# Editing a minibinder against a DUF3806 domain-containing protein

Target, a DUF3806 domain-containing protein from Cytophagales: MDRTEKERRKEDFESWITFMPDKIIVLKEALPFEISKNLDYSSSSLDLIERYLLDKYTREDFSKNENKYFLDQLASYLGTTCKRNWQNSFWDIELDDEQQAFFGVPILKIKESPLPPFSPYHTLTALFSRKRGNFLSTILESTKKMLERER

Starting binder: QIIFDIYNFYNEFFKVLFSMTSKEEKEMLKDLIKEYLKELLKEAKEKGDDEGVDEVEAAIIFLEQIDVEDFNKNGKYTGSEFEFLEELYEDE

This is the structural model for those sequences.
């Protein structure tokens, strides 16, 4: 990636961060009221979203280009929920090492932790392979538990 | 202490995984590695190796959250959403 493109991608990432609250507002308008009224950044709110997605979509349908804005809105909510629950977490983007797993995609990283980078985009598509109904909340709580273990 | 290095694990996991030819083989290998990590976690706990516990738990969490179909042979995420993020930011 040349220097000019890297700088543009960094600016796009900063905009992504800046507009995240607005995208969550749009998400609440896009979801049924029974779900959107309960989007309180909780573990149970992730179960509501996951159940809705598994009921309304296949993985193939969800991955279609027509759903890109909805996916970004969901990623904004999932990422914000995780960041609020994971101590020492921060948003980052890898723009130097093209071999990194999540090169060029917004990720949550956790300072002073061996945990891998977390991509809300990947996690939202992965839920269709697991079809558990609590996949998202399990990730949230398992990571939270590890981070809050006394040392 | 146990013998485990989380950053080496992340670097090598996909290389080993993609020596397999089918999704079923990849998932089976992932499950076998997860079971190995669970045994290693028990060992780290018994030895009081707190860093080992943290690193092995991180590896287990990693294996739980990934779908092998979303990554190529080099371990890079291949979701089409990657292209659309740039497009979304241009609409300001």
């Amino acid at each position: 990636m040349d220097r000019t493109e890297k700088e543009r991608r960094k600016e796009d990432f900063e905009s992504w961060i800046t507009f995240m609250p607005d995208k969550i507002i749009v998400l609440k308008e896009a979801l049924p009221f029974e779900i959107s009224k309960n989007l309180d950044y909780s573990s149970s709110s992730l179960d509501l979203i996951e159940r809705y997605l598994l009921d309304k979509y296949t993985r193939e349908d969800f991955s279609k280009n027509e759903n890109k804005y909805f996916l970004d809105q969901l990623a904004s909510y999932l990422g914000t929920t995780c960041k609020r629950n994971w101590q020492n977490s921060f948003w980052d983007i890898e723009l130097d090492d093209e071999q990194q797993a999540f090169f060029g995609v917004p990720i949550l990283k956790i300072k002073e932790s061996p945990l891998p980078p977390f991509s809300p985009y990947h996690t939202l598509t992965a839920l269709f392979s697991r079809k558990r109904g609590n996949f998202l909340s399990t990730i949230l709580e398992s990571t939270k538990k590890m981070l809050e273990r006394e040392r | 202490q146990i013998i485990f290095d989380i950053y080496n694990f992340y670097n090598e996991f996909f290389k080993v995984l993609f020596s397999m030819t089918s999704k079923e083989e990849k998932e089976m290998l992932k499950d076998l590695i997860k079971e190995y990590l669970k045994e290693l976690l028990k060992e780290a706990k018994e030895k009081g190796d707190d860093e080992g516990v943290d690193e092995v738990e991180a590896a287990i969490i990693f294996l739980e959250q990934i779908d092998v179909e979303d990554f190529n042979k080099n371990g890079k995420y291949t979701g089409s959403e990657f292209e659309f993020l740039e497009e979304l930011y241009e609409d300001e």

All structures and binding effects described here were computed, not measured.

## Y10->W and D67->I

Binder Y10 hydrogen-bonded to the target's P114 backbone and rested on P116. Binder D67 formed a salt bridge with target R59, hydrogen-bonded to S129 and the H122 backbone, and touched A126. This variant's predicted binding was far weaker than that of its parent, the starting design. No reliable pose emerged. Isoleucine cannot replace aspartate's charge pairing, though the bulkier tryptophan may also have contributed.

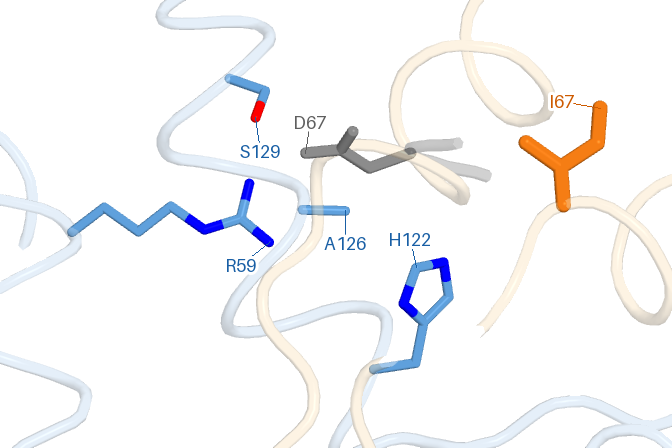
D67->I laid onto the parent's pose near target R59, H122, A126 and S129, with the old side chain gray, the new one orange and target residues blue. The close-ups each come from a single predicted structure, whose polar contacts are dashed; the discussion ignores those that don't recur across predictions.

## I61->A and F82->R

Binder I61, in helix 3, lay against target L115, S142 and M146, while F82, in helix 4, covered target G104 and V105. Predicted affinity fell sharply, and the variant could not be placed confidently. Shortening I61 plausibly removed important hydrophobic packing, but the edits were not tested separately.

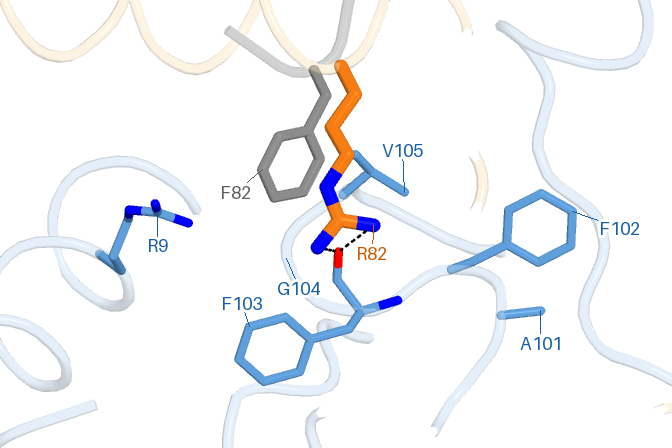
F82->R near target F102, F103, G104 and V105.

## E57->M and A58->S

Binder E57 formed a salt bridge with target R149, and A58 nestled against target P114, L115 and M146. With both edits, modelled binding was essentially unchanged, so the parent stayed. Methionine lay against target M146 and R149, while serine hydrogen-bonded to the L115 backbone. These contacts may have offset the lost charge pairing.

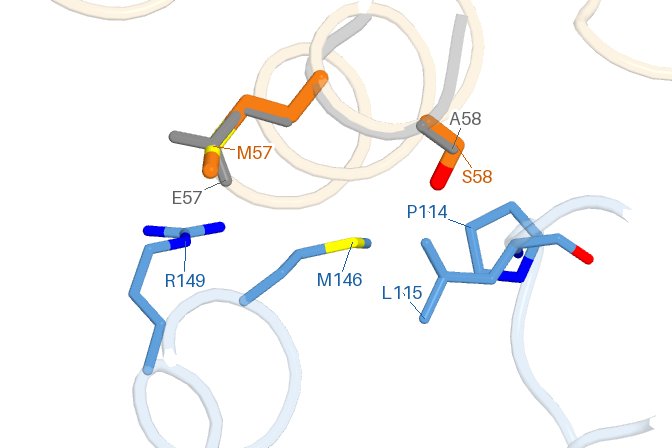
E57->M and A58->S beside target P114, L115, M146 and R149.

## D50->Q

Binder D50, in helix 3, only grazed target R151. For this variant, predicted binding deteriorated. Glutamine brushed target R149, and binder D54, E55 and I61 lost packing against target M146 or P114. A negative charge near two arginines may have helped position the helix despite little direct contact.

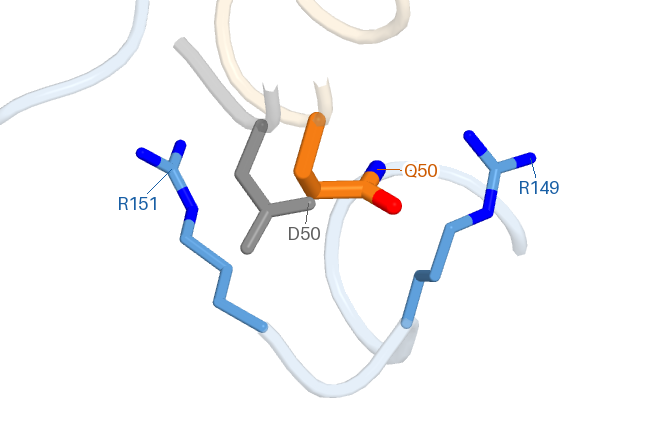
D50->Q near target R149 and R151.

## Y77->S and L88->E

Binder loop residue Y77 lay against target F102 and H122 and shared a backbone hydrogen bond with A101. Binder L88 touched target Y69 and D72. The variant was judged a probable weaker binder. Its pose shifted, serine only skimmed the target, and glutamate found no stable partner. Losing the aromatic ring or placing an acid near target D72 could each have been responsible.

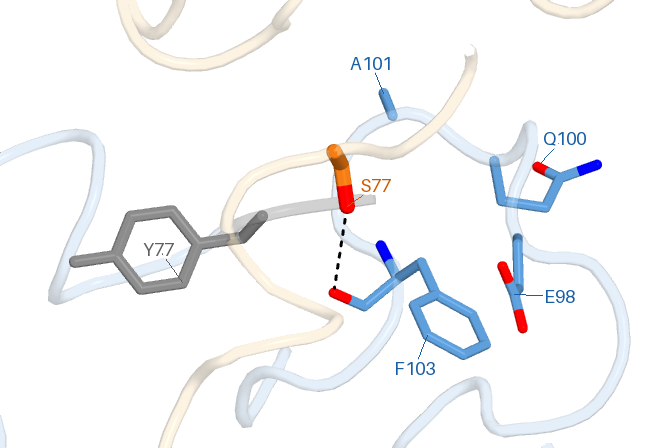
Y77->S near target E98, Q100, A101 and F103, with the parent laid onto the new pose.

## E57->K and Y89->V

Binder E57 paired with target R149, and Y89, in helix 4, leaned on target D12 and W16. Binding was expected to be much weaker than the parent's. No dependable pose was found. Lysine probably faced repulsion from the arginine, and valine may have been too short to replace the ring.

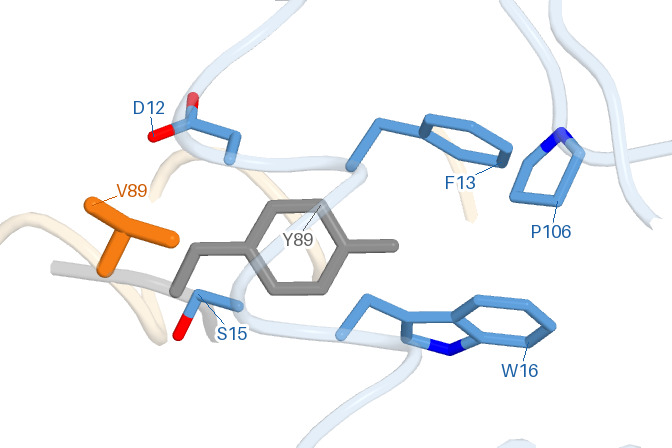
Y89->V near target D12, F13, S15 and W16.

## E92->N

E92, the binder's last residue, had no lasting target contact. This variant's computed binding was on par with the parent's, and the edit was not kept. Asparagine merely brushed target D12, suggesting that the terminus contributed little.

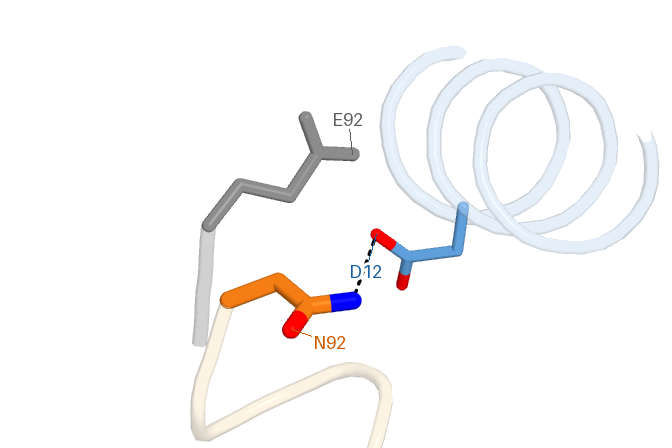
E92->N near target D12, with the parent laid onto the new pose.

## Y7->E

Binder Y7, in helix 1, lightly touched target S113 and P114. Predicted affinity increased, and this variant became the parent. Glutamate made no persistent target contact, so the contacts did not explain the gain.

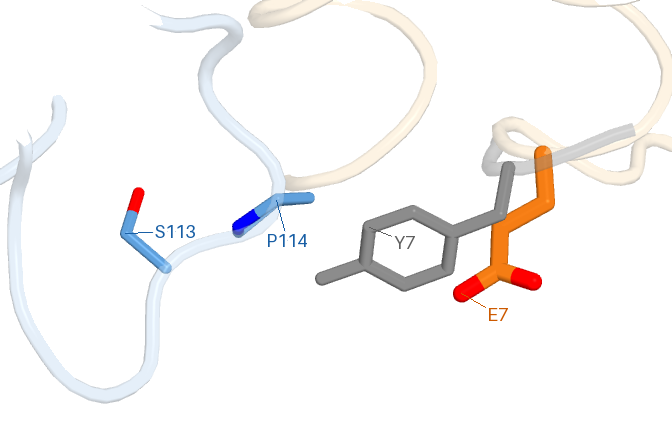
Y7->E near target S113 and P114.

## F71->L

Binder F71, in the loop between helices 3 and 4, sat against target F102 and H122. Substituting leucine brought a large predicted loss of binding. Leucine held neither contact, and binder A58, I61 and L63 lost contacts with target P114, L115 and R130, respectively. Hydrophobicity alone was apparently insufficient: the site seemed to need the reach and flat face of a ring.

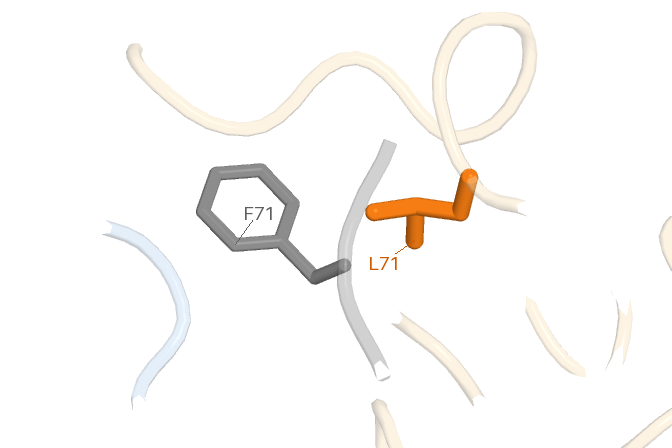
F71->L, with the parent laid onto the new pose.

## E87->S and L88->V

Binder E87 formed a salt bridge with target K68, beside L88's contacts with target Y69 and D72. Predicted binding remained about the same, and the parent was retained. Serine hydrogen-bonded to target K68 and valine packed against it, perhaps compensating for the contacts given up.

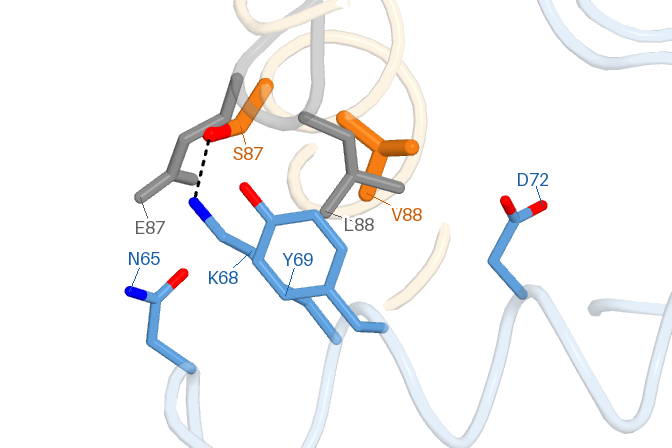
E87->S and L88->V beside target N65, K68, Y69 and D72.

## E27->A and D54->N

Binder E27, in helix 2, had no regular target partner, whereas D54 formed salt bridges with target R149 and R151. The prediction was for a poorer binder. Alanine likewise made no steady contact, and asparagine only grazed target P114, M146 and E150. Losing both salt bridges was the likelier cause, although that edit was not isolated.

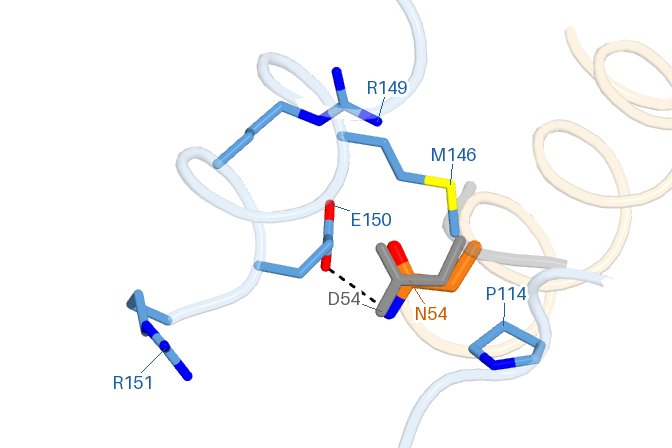
D54->N near target P114, M146, R149, E150 and R151.

## D54->E and G75->L

Binder D54 bridged target R149 and R151, and loop residue G75 just reached target A101. Expected binding was far below the parent's, with no trustworthy pose. Glutamate preserved the charge, so its extra length may have fitted poorly, or leucine may have distorted a loop that relied on glycine's flexibility.

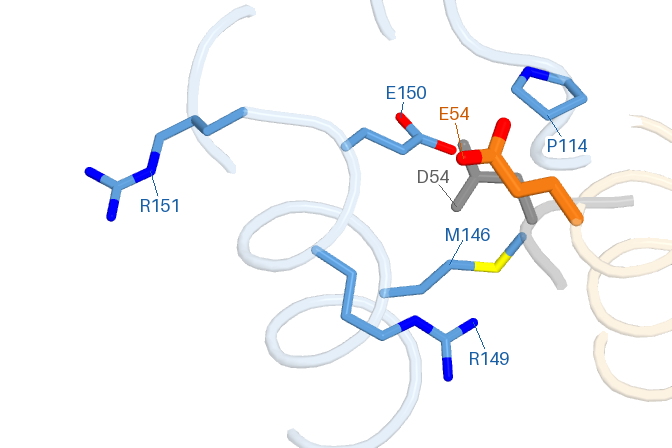
D54->E near target M146, R149, E150 and R151.

## F82->R and L85->Y

In the current parent, binder F82 only skimmed target L71, V105 and Y121, and L85 rested on target W16. The variant's modelled binding was stronger, and both edits were carried forward. Arginine hydrogen-bonded to the target's F103 backbone and touched V105. Tyrosine contacted target W16, I93, P106 and Y121, while binder F84 gained packing on target S63, K64 and N65.

The larger ring probably filled this hydrophobic patch better, though neither edit could be credited alone. Arginine's tolerance here also pointed to I61->A as the likelier problem in the earlier pairing.

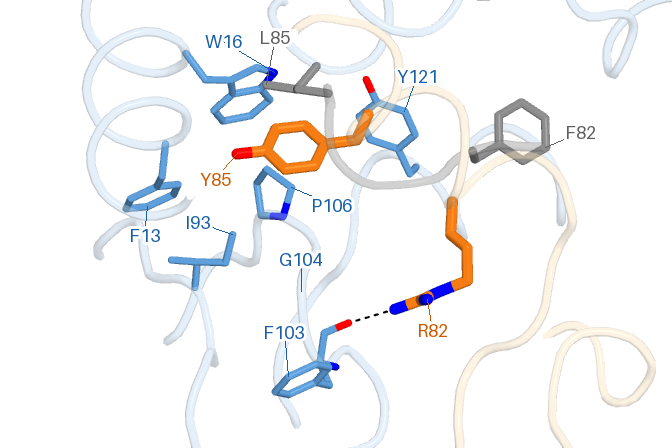
F82->R and L85->Y among target W16, I93, F103, P106 and Y121.

## Y10->R and A58->M

Binder Y10 engaged target P114 and P116, and A58 fitted against target P114, L115 and M146. Computed affinity dropped steeply. Arginine established no lasting contact. Methionine kept alanine's partners, but neighboring binder D54, E55 and E57 each lost a contact. Both the missing tyrosine and crowding at position 58 were plausible causes.

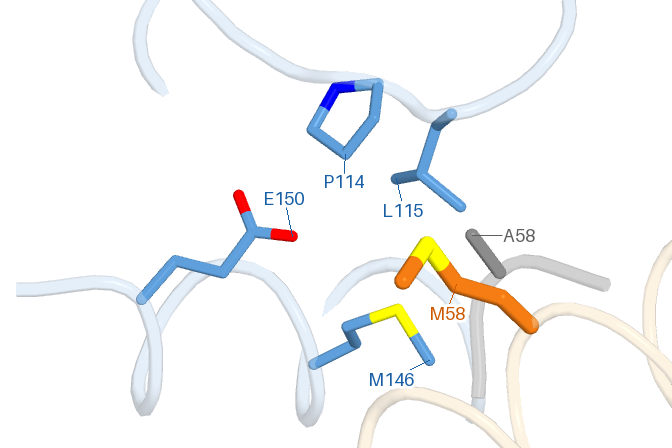
A58->M beside target P114, L115, M146 and E150.

## V53->Q and S80->L

Binder V53, in helix 3, touched target R149, and S80, in helix 4, brushed target S63. Together the edits improved predicted binding, giving a new parent. Glutamine added a hydrogen bond to target R149, and binder D50 gained a salt bridge and a backbone hydrogen bond with that arginine. Leucine had no steady target contact, so this polar network was the more evident explanation, though a helix-stabilizing effect of leucine remained possible.

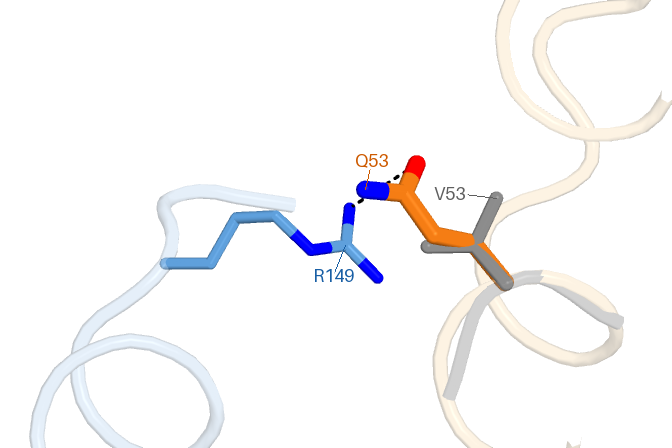
V53->Q beside target R149.

## E57->K

Binder E57 now lay against target M146. With lysine there, binding was predicted to weaken. The packing survived, but the positive charge sat near target R151, and binder D50 lost both bonds to target R149. Since uncharged methionine had been tolerated alongside A58->S, repulsion seemed a better explanation than loss of the acid.

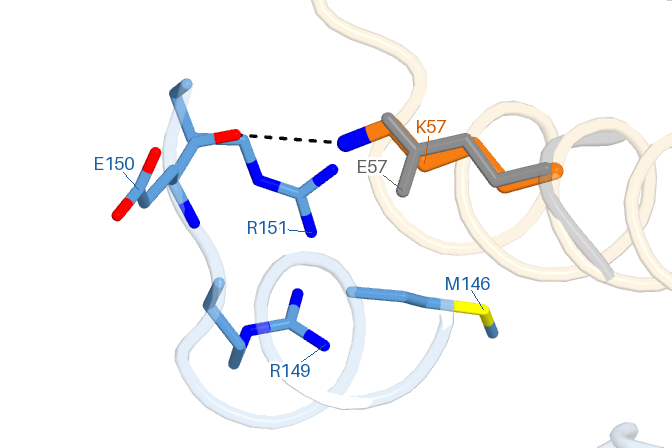
E57->K near target M146, R149, E150 and R151.

## E57->K and L88->V

Binder E57 touched target M146, and L88 touched target Y69 and D72. The pair was forecast to bind much more weakly than the parent. Lysine kept the packing, but binder D50 lost its hold on target R149 and R151. Valine contacted target K68, Y69 and D72. The drop exceeded that for E57->K alone, suggesting that valine added a cost here, despite being tolerated with E87->S. Its own contacts did not show why.

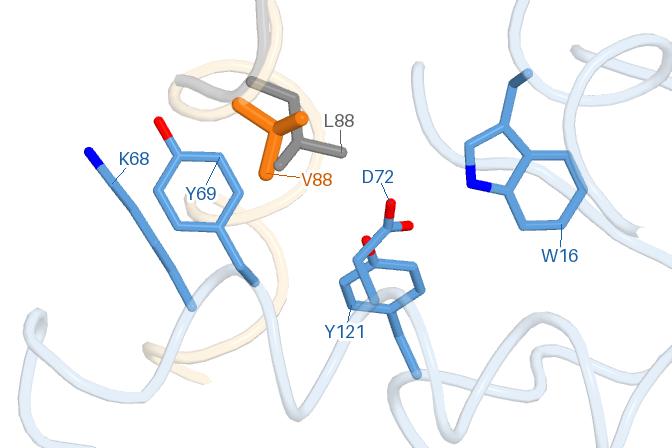
L88->V near target W16, K68, Y69, D72 and Y121.

## The final design

The best design carried Y7->E, V53->Q, S80->L, F82->R and L85->Y. It had a confidently modelled interface and was predicted to bind far better than the starting binder.

Final binder: QIIFDIENFYNEFFKVLFSMTSKEEKEMLKDLIKEYLKELLKEAKEKGDDEGQDEVEAAIIFLEQIDVEDFNKNGKYTGLEREFYEELYEDE

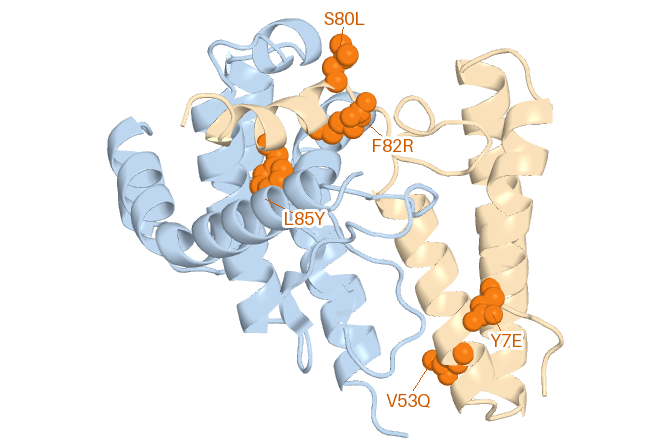
The whole final complex, with the target pale blue, the binder pale orange and side chains differing from the start as orange spheres.

## What the target wants from a binder

Around target R149 and R151, the predictions favored aspartates at binder positions 50 and 54, a hydrogen-bonding glutamine at 53, and no positive charge at 57. On the neighboring surface of target P114, L115, P116 and M146, they favored keeping binder Y10, a small residue at 58 and hydrophobic I61.

In the binder's central loop, the preferred models kept acidic D67 and D70 facing target R59, and aromatic F71 and Y77 against target F102 and H122. Along helix 4, they favored tyrosine at 85, accompanied by R82, to fill the patch around target W16, while retaining binder F84, L88 and Y89.

The clearest things to avoid, each tested alone, were replacing the ring at binder position 71 with leucine, neutralizing D50 and putting lysine at 57. Most other preferences rested on paired edits or modelled contacts and were less certain.